Scientist: The target is a cysteine methyltransferase from Actinomycetes: MERVREPDEFAERVLDLVERIPPGMVMSYGDVAEYLGEGGPRQVGRVMSLWGGGVPWWRVIRADGSAPPGHEARARAHWREEGTALRGDRVDMRHARWPGP

The starting nanobody, numbered sequentially along its chain, is: QVQLVESGGGLVQAGGSLRLSCAASGSIGRILLMGWYRQAPGKQRELVATINSRGSIYYADSVKGRFTISRDNAKNTVYLQMNSLKPEDTAVYYCRHVMEEGDDGIPYWGQGTQVTVSS

Predicted starting complex, target first:
């Protein structure tokens, strides 16, 4: 049975920002935290782990351009569909990083 | 080697229209994404619109309902129809394609075309 838990204010801010990342662009977990001015990459990662399934989660990635562990193939399929700049199995952060709204 | 060349920019009065074109030439592989960015003086370059290989389209909120992106795959050309232009649309408009090269998705940029909207 899935435990139902409402996102708190920080989690909602994270999810709202992630929904605004354009297709073909990404933010790192640290980029999200820096834009919001709250938390850090670990806290953003926890939000994505708990509630990220309903947002374009493949657009939030590690700073080195890699997908969340265990989701590499699905993330790559999304990146290719959206024309995200890629270098091998990673997003090319120099060309795909979104600075925020 | 790939070259992107924009055309169709110019000076137009507010409320007017312009149509931008961007033709790709050279050793063109599979194009994953075609799109338009713009940069106003003193501002960061911003995404305006994209169209992917399956025809899925994205518009920035600031241009929705006024701009239309389209493409002609046979000519490797992307278009931006800009209607109801505002002074805030004044910028250099850049064409960008992302092309598949092996496992990579490589971005290519045009040199830009100036759009100036007078009030």
């Amino acid at each position: 049975m899935e435990r139902v838990r409402e996102p708190d204010e920080f989690a909602e801010r994270v999810l709202d920002l992630v929904e605004r990342i354009p297709p073909g662009m990404v933010m790192s977990y640290g980029d999200v935290a820096e834009y919001l001015g709250e938390g850090g990459p670990r806290q953003v990662g926890r939000v994505m782990s708990l509630w990220g399934g309903g947002v374009p989660w493949w657009r939030v990635i590690r700073a080195d351009g890699s997908a969340p562990p265990g989701h590499e193939a699905r993330a790559r399929a999304h990146w290719r569909e959206e024309g995200t700049a890629l270098r091998g199995d990673r997003v090319d952060m120099r060309h795909a990083r979104w600075p925020g709204p | 080697q790939v070259q992107l060349v924009e055309s169709g920019g110019g000076l137009v009065q507010a409320g007017g229209s312009l149509r931008l074109s961007c033709a790709a030439s050279g050793s063109i592989g599979r194009i994953l994404l075609m799109g338009w960015y713009r940069q106003a003086p003193g501002k960061q370059r911003e995404l305006v619109a994209t169209i992917n290989s399956r025809g899925s389209i994205y518009y920035a909120d600031s241009v929705k309902g006024r701009f239309t992106i389209s493409r002609d795959n046979a000519k490797n050309t992307v278009y931006l129809q800009m209607n109801s232009l505002k002074p805030e649309d004044t910028a250099v408009y850049y064409c960008r394609h992302v092309m598949e090269e092996g496992d990579d998705g490589i971005p290519y940029w045009g040199q830009g075309t100036q759009v100036t909207v007078s009030s």

Where do they meet?

Colleague: On a target surface spanning helical Arg76, Arg80, Glu81, Glu82 and His95, the loop from Gly83 to Gly88, and another loop bearing Pro22 and Pro23. Every structure and binding effect here is computed, not measured.

Scientist: The first candidate has Leu33Arg in CDR1 and Asp103Phe in CDR3. Leu33 rests on target Gly83, and Asp103's backbone hydrogen-bonds to target Arg76. Is the predicted effect on affinity positive, negative or null?

Colleague: Strongly negative. No reliable pose emerges, so the new contacts are unknown. Either bulky replacement might be responsible.

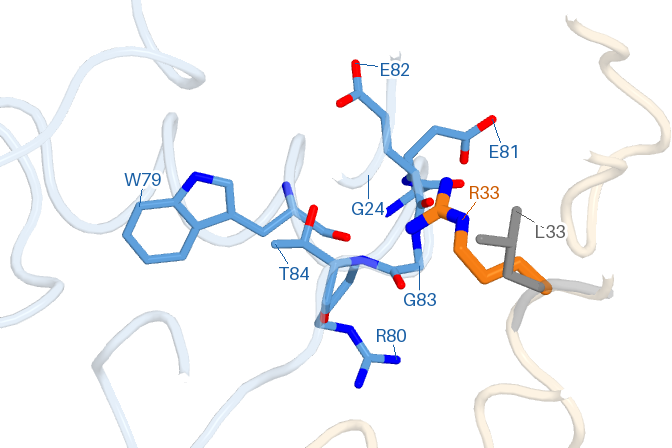
Leu33Arg overlaid on the earlier pose near target Glu82 and Gly83, with the old side chain gray, the new one orange and target residues blue. Throughout, dashed lines are the polar contacts of just the one model drawn; the text goes by what most predictions agree on, which may be fewer bonds.

Scientist: In CDR2, Asn52 hydrogen-bonds to the backbone of target Glu81. With Asn52His, is modelled binding tightened or loosened?

Colleague: Greatly loosened, by the look of it, again without a trustworthy pose. A rigid ring may fit poorly here.

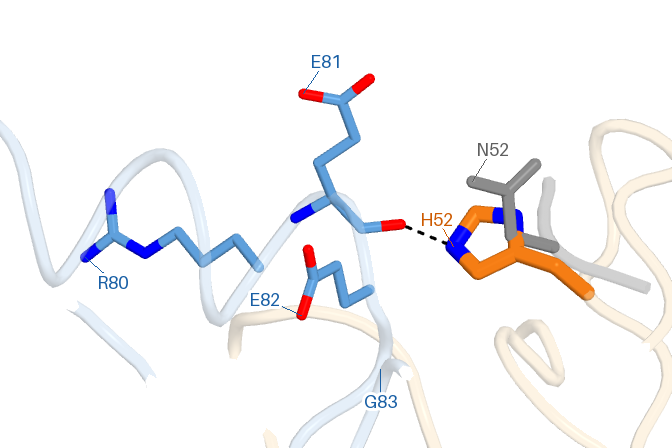
Asn52His beside target Arg80 through Gly83.

Scientist: Arg30 in CDR1 lies near another positive charge, target Arg80. Is Arg30Ala predicted to bind more strongly than the baseline?

Colleague: No, equivalently. Alanine makes no lasting contact, and the repulsion it removes is probably minor. The starting design remains the baseline.

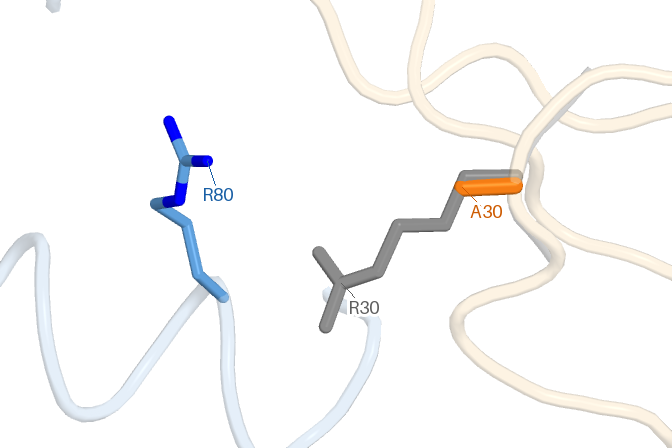
Arg30Ala near target Arg80.

Scientist: Gly105 in CDR3 shares a backbone hydrogen bond with target Leu86. For Gly105Val, which way does predicted binding move?

Colleague: Upward: it improves, and this becomes the baseline. Valine keeps the bond and adds packing against Leu86. Its branched side chain likely buries nonpolar surface and favors an extended backbone suited to that pairing. Other contacts shift, with nanobody Arg96 and Asp103 losing hydrogen bonds to target His95 and Arg76.

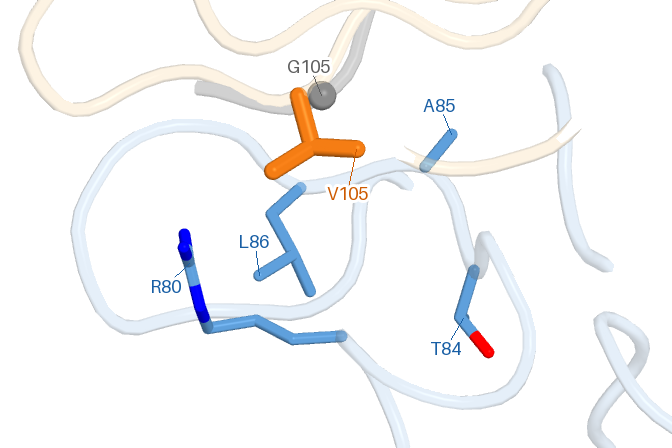
Gly105Val beside target Thr84, Ala85 and Leu86.

Scientist: Now Arg54Lys with Ser56Glu, both in CDR2. Arg54 forms a salt bridge with target Glu81, which Ser56 only grazes. What is their predicted effect on affinity?

Colleague: Negative. Lysine keeps the bridge, but Glu56 puts a negative charge near Glu81, and nanobody Asn52 loses a hydrogen bond to that residue. Repulsion is plausible, though this pair alone cannot establish it.

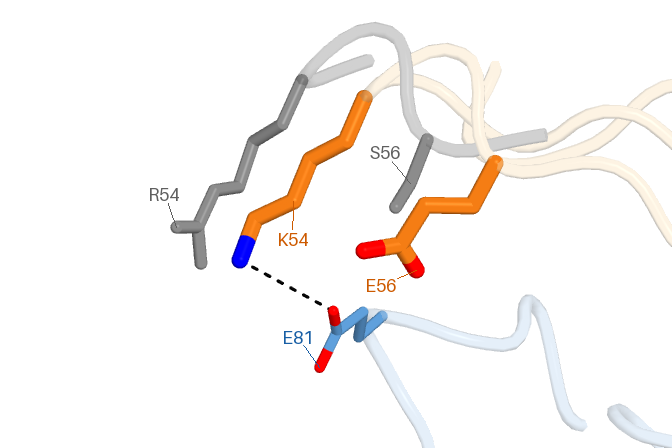
Arg54Lys and Ser56Glu around target Glu81.

Scientist: Consider Leu32Asn in CDR1 with Asn52Gln. Leu32 brushes target Arg80, while Asn52 hydrogen-bonds to target Glu81's backbone and side chain. Does modelled binding tighten or loosen?

Colleague: Seemingly neither. Asn32 bonds to Arg80's backbone, and Gln52 trades its hydrogen bonds for packing on target Glu82. Gains and losses may cancel. The Gly105Val design stays the baseline.

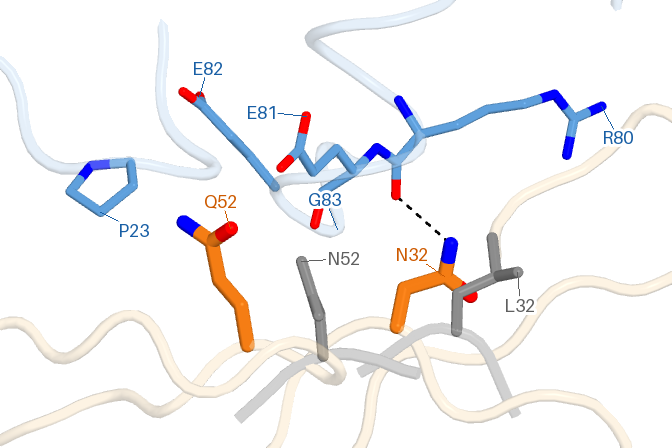
Leu32Asn and Asn52Gln near target Pro23 and Arg80 through Gly83.

Scientist: Tyr58 in CDR2 lies against target Pro23. Is Tyr58Phe expected to be a stronger binder than the baseline?

Colleague: No, equivalent. Phenylalanine keeps that contact. Aromatic rings pack well against proline, and the hydroxyl appears dispensable.

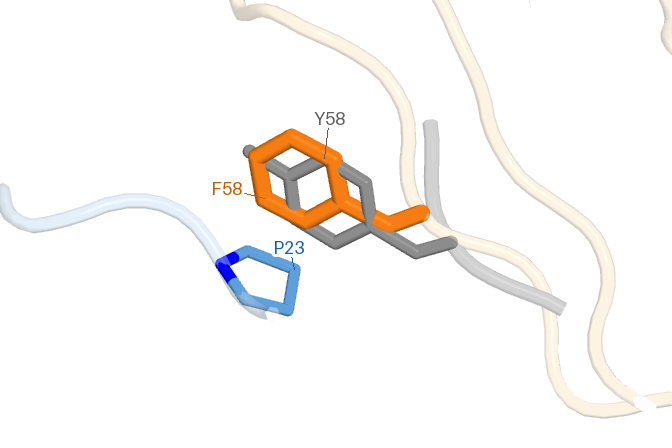
Tyr58Phe against target Pro23.

Scientist: In this baseline, Asp103 makes a backbone-to-backbone hydrogen bond with target Gly88. For Asp103Lys, what is the direction of any predicted change?

Colleague: No directional change. Lysine rests against Gly88 instead. Since reversing the charge is tolerated, the acid probably contributes little.

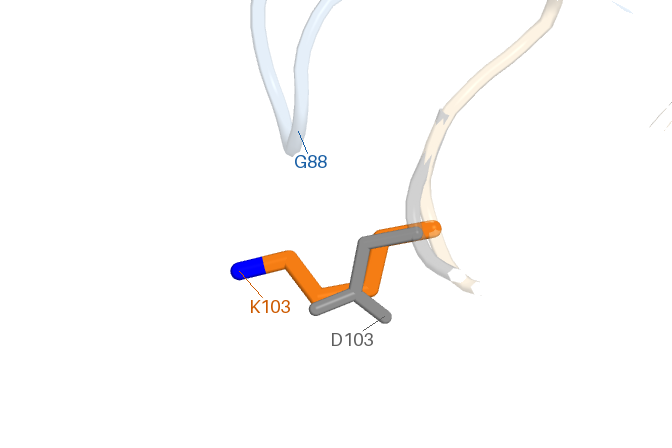
Asp103Lys beside target Gly88.

Scientist: Next is Arg54Glu with Glu100Pro in CDR3. Arg54 forms a salt bridge with target Glu81, and Glu100 with target Arg80. Is the computed effect on affinity positive, negative or null?

Colleague: Strongly negative. Glu54 holds no stable contact, Pro100 scarcely reaches Arg80, and nanobody Asn52 loses its bonds to Glu81. Losing the salt bridges is the likely cause, although proline may also distort CDR3. We cannot apportion the effect.

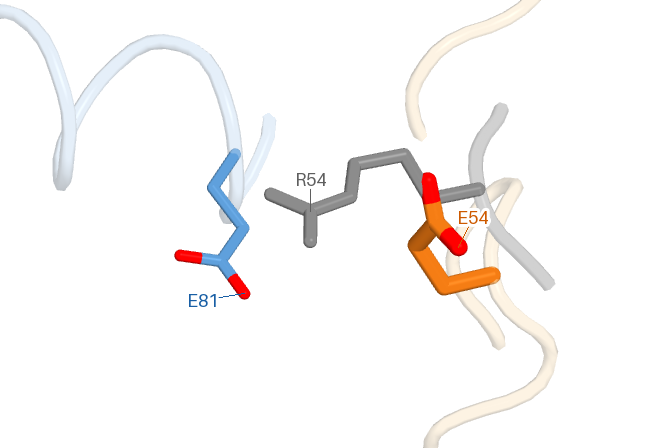
Arg54Glu near target Glu81.

Scientist: Take Arg54Lys alone, at the same bridge to target Glu81. Is modelled binding tightened or loosened?

Colleague: Apparently neither. Lysine maintains the bridge, so either positive side chain seems to serve. Nanobody Asn52 again loses a bond to Glu81, without evident cost. This suggests the earlier decline with Arg54Lys and Ser56Glu came from Glu56 or the combination.

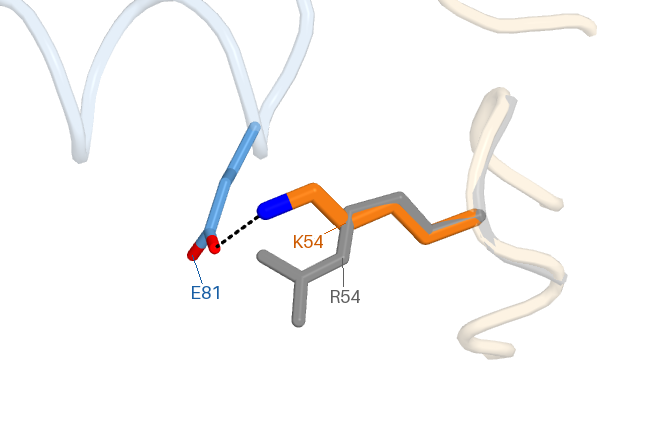
Arg54Lys beside target Glu81.

Scientist: Back to Asn52 and its hydrogen bonds with target Glu81. Is Asn52Val predicted to bind more strongly than the baseline?

Colleague: Yes, more strongly, and it joins Gly105Val in the baseline. Valine packs against target Glu82, and the pose shifts. Nanobody Leu32 settles on target Arg80 and Gly83, and Arg54 lies against Glu81, while Leu33 draws away from Glu82 and Gly83. Given the histidine and glutamine results, compact nonpolar packing seems to suit this spot better than hydrogen bonding.

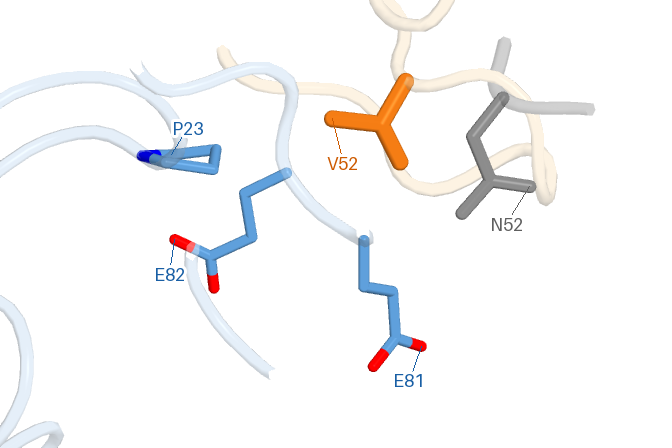
Asn52Val among target Pro23, Glu81 and Glu82.

Scientist: Pro107 in CDR3 contacts target Ala85 and His95. Which way does Pro107Val move predicted binding?

Colleague: Neither way. Valine keeps the His95 contact and loses Ala85. A small nonpolar side chain seems sufficient, even without proline's rigidity.

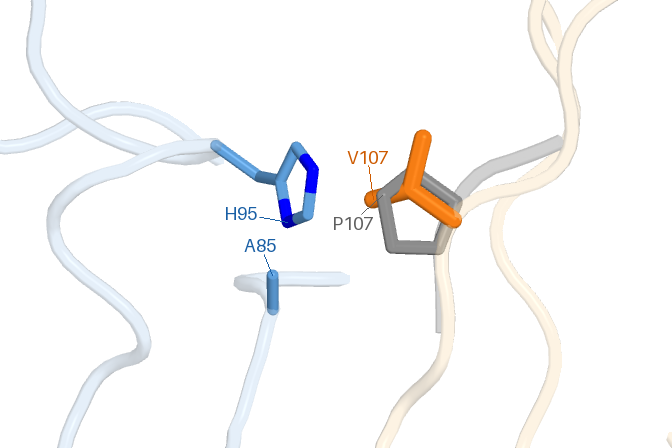
Pro107Val near target Ala85 and His95.

Scientist: Thr50 in CDR2 just grazes target Pro23. What is the predicted effect of Thr50Ile on affinity?

Colleague: Null. Isoleucine only skims target Pro22 and Pro23, probably burying too little to matter. Nanobody Leu33 regains its contact with target Gly83, without evident benefit.

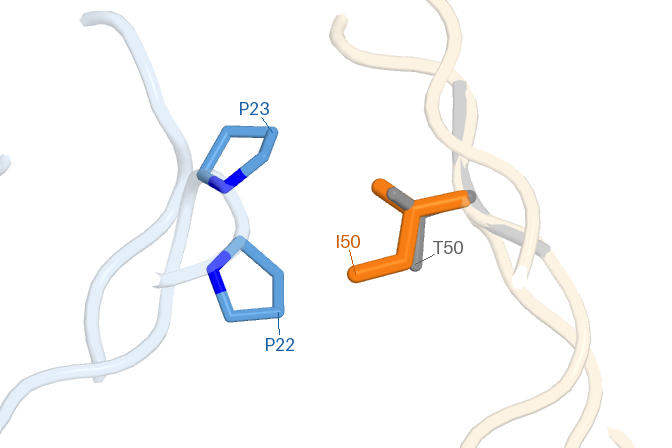
Thr50Ile near target Pro22 and Pro23.

Scientist: Asp104 in CDR3 hydrogen-bonds to the backbone of target Gly88. Does Asp104Asn tighten or loosen modelled binding?

Colleague: Neither, it seems. Asparagine preserves the bond, which apparently needs no charge. The baseline still carries only Gly105Val and Asn52Val.

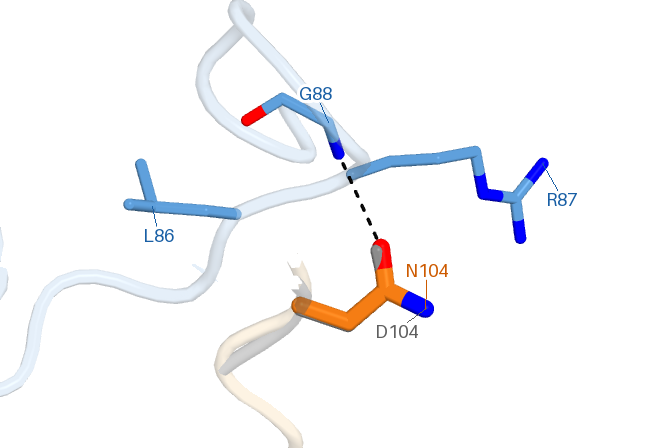
Asp104Asn beside target Leu86, Arg87 and Gly88.

Scientist: Now Leu32Phe with Arg54Ser. Leu32 rests on target Arg80 and Gly83, and Arg54 packs and forms a salt bridge with target Glu81. Is this candidate expected to bind more strongly than the baseline?

Colleague: No, far more weakly. Phenylalanine keeps leucine's contacts, but serine hardly reaches Glu81, and nanobody Asp103 and Val105 lose some target contacts. Both candidates lacking a positive residue at 54 fare badly, which points to the bridge. Each carries a second substitution, however, and Phe32's bulk could contribute here.

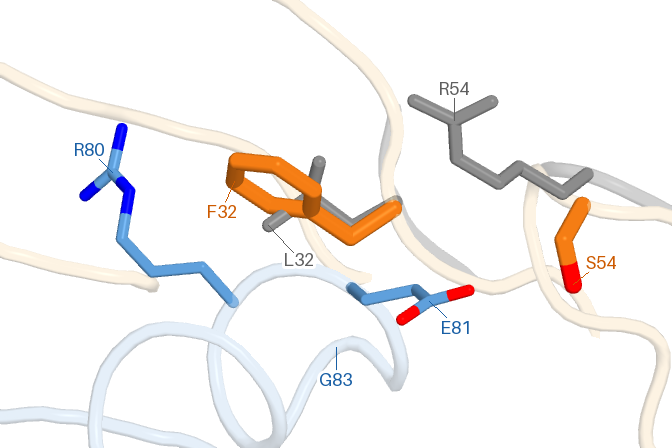
Leu32Phe and Arg54Ser near target Arg80, Glu81 and Gly83.

Scientist: Then Leu33Asn with Ser56Glu. Leu33 now only skims target Pro23, Gly24, Glu82 and Gly83, while Ser56 has no lasting contact. In which direction does predicted binding go?

Colleague: Upward: it improves, and both enter the baseline. Asn33 hydrogen-bonds to Glu82's backbone and packs against Gly83. Glu56 rests on Pro23 and forms a salt bridge with target Arg59, despite the like charge of nearby Glu82. Either substitution could supply the gain. Glu56 lacked this partner in the earlier candidate, so the pose shift with Val52 may have brought Arg59 within reach.

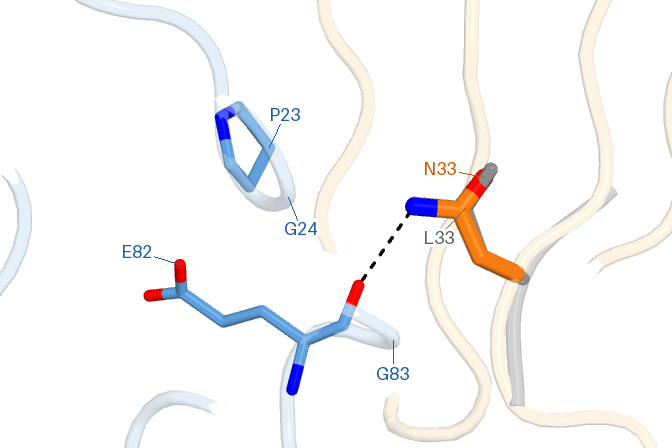
Leu33Asn among target Pro23, Gly24, Glu82 and Gly83.

Scientist: Thr50 still only brushes target Pro23. Is the predicted effect of Thr50Phe positive, negative or null?

Colleague: Strongly negative. The ring packs against target Pro22 and Pro23, but nanobody Glu56 loses its bridge to Arg59, Val52 leaves Pro23, and Asn33 loses its packing on Gly83. Isoleucine was tolerated, so the larger ring probably wedges its neighbors away from the target.

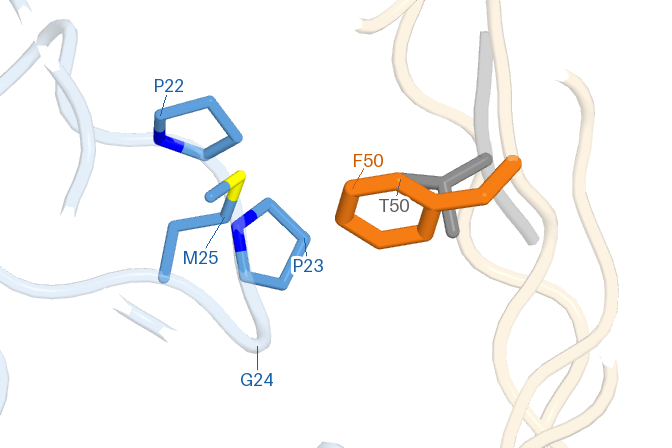
Thr50Phe beside target Pro22 through Met25.

Scientist: Which design is best overall?

Colleague: The one carrying Gly105Val, Asn52Val, Leu33Asn and Ser56Glu. It has a confidently modelled interface and far better predicted binding than the start: QVQLVESGGGLVQAGGSLRLSCAASGSIGRILNMGWYRQAPGKQRELVATIVSRGEIYYADSVKGRFTISRDNAKNTVYLQMNSLKPEDTAVYYCRHVMEEGDDVIPYWGQGTQVTVSS

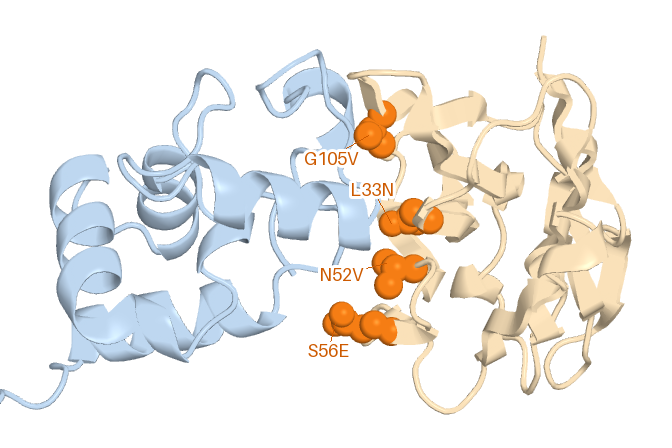
The final complex, with the target pale blue, the nanobody pale orange and side chains differing from the start as orange spheres.

Scientist: So what does this target want from a binder?

Colleague: The predictions favor compact, branched, nonpolar side chains at nanobody positions 105 and 52. Val105 lies along target Gly83 through Leu86 while keeping its backbone bond, and Val52 fits against target Pro23 and Glu82.

They also favor a positive residue at 54 facing target Glu81. Together, Asn33 and Glu56 help by reaching the target's Glu82 backbone and Arg59, though that acid's value appears to depend on the pose. Nanobody Glu100 against target Arg80 looks worth keeping, although it is never changed alone. Either tyrosine or phenylalanine at 58 covers the target's Pro23, and nanobody positions 30, 103, 104 and 107 tolerate the single substitutions tried.

The predictions argue against bulky rings at nanobody positions 50 and 52 and, less conclusively, against the pairing of Arg33 with Phe103 or giving up the salt bridges to the target's Arg80 and Glu81.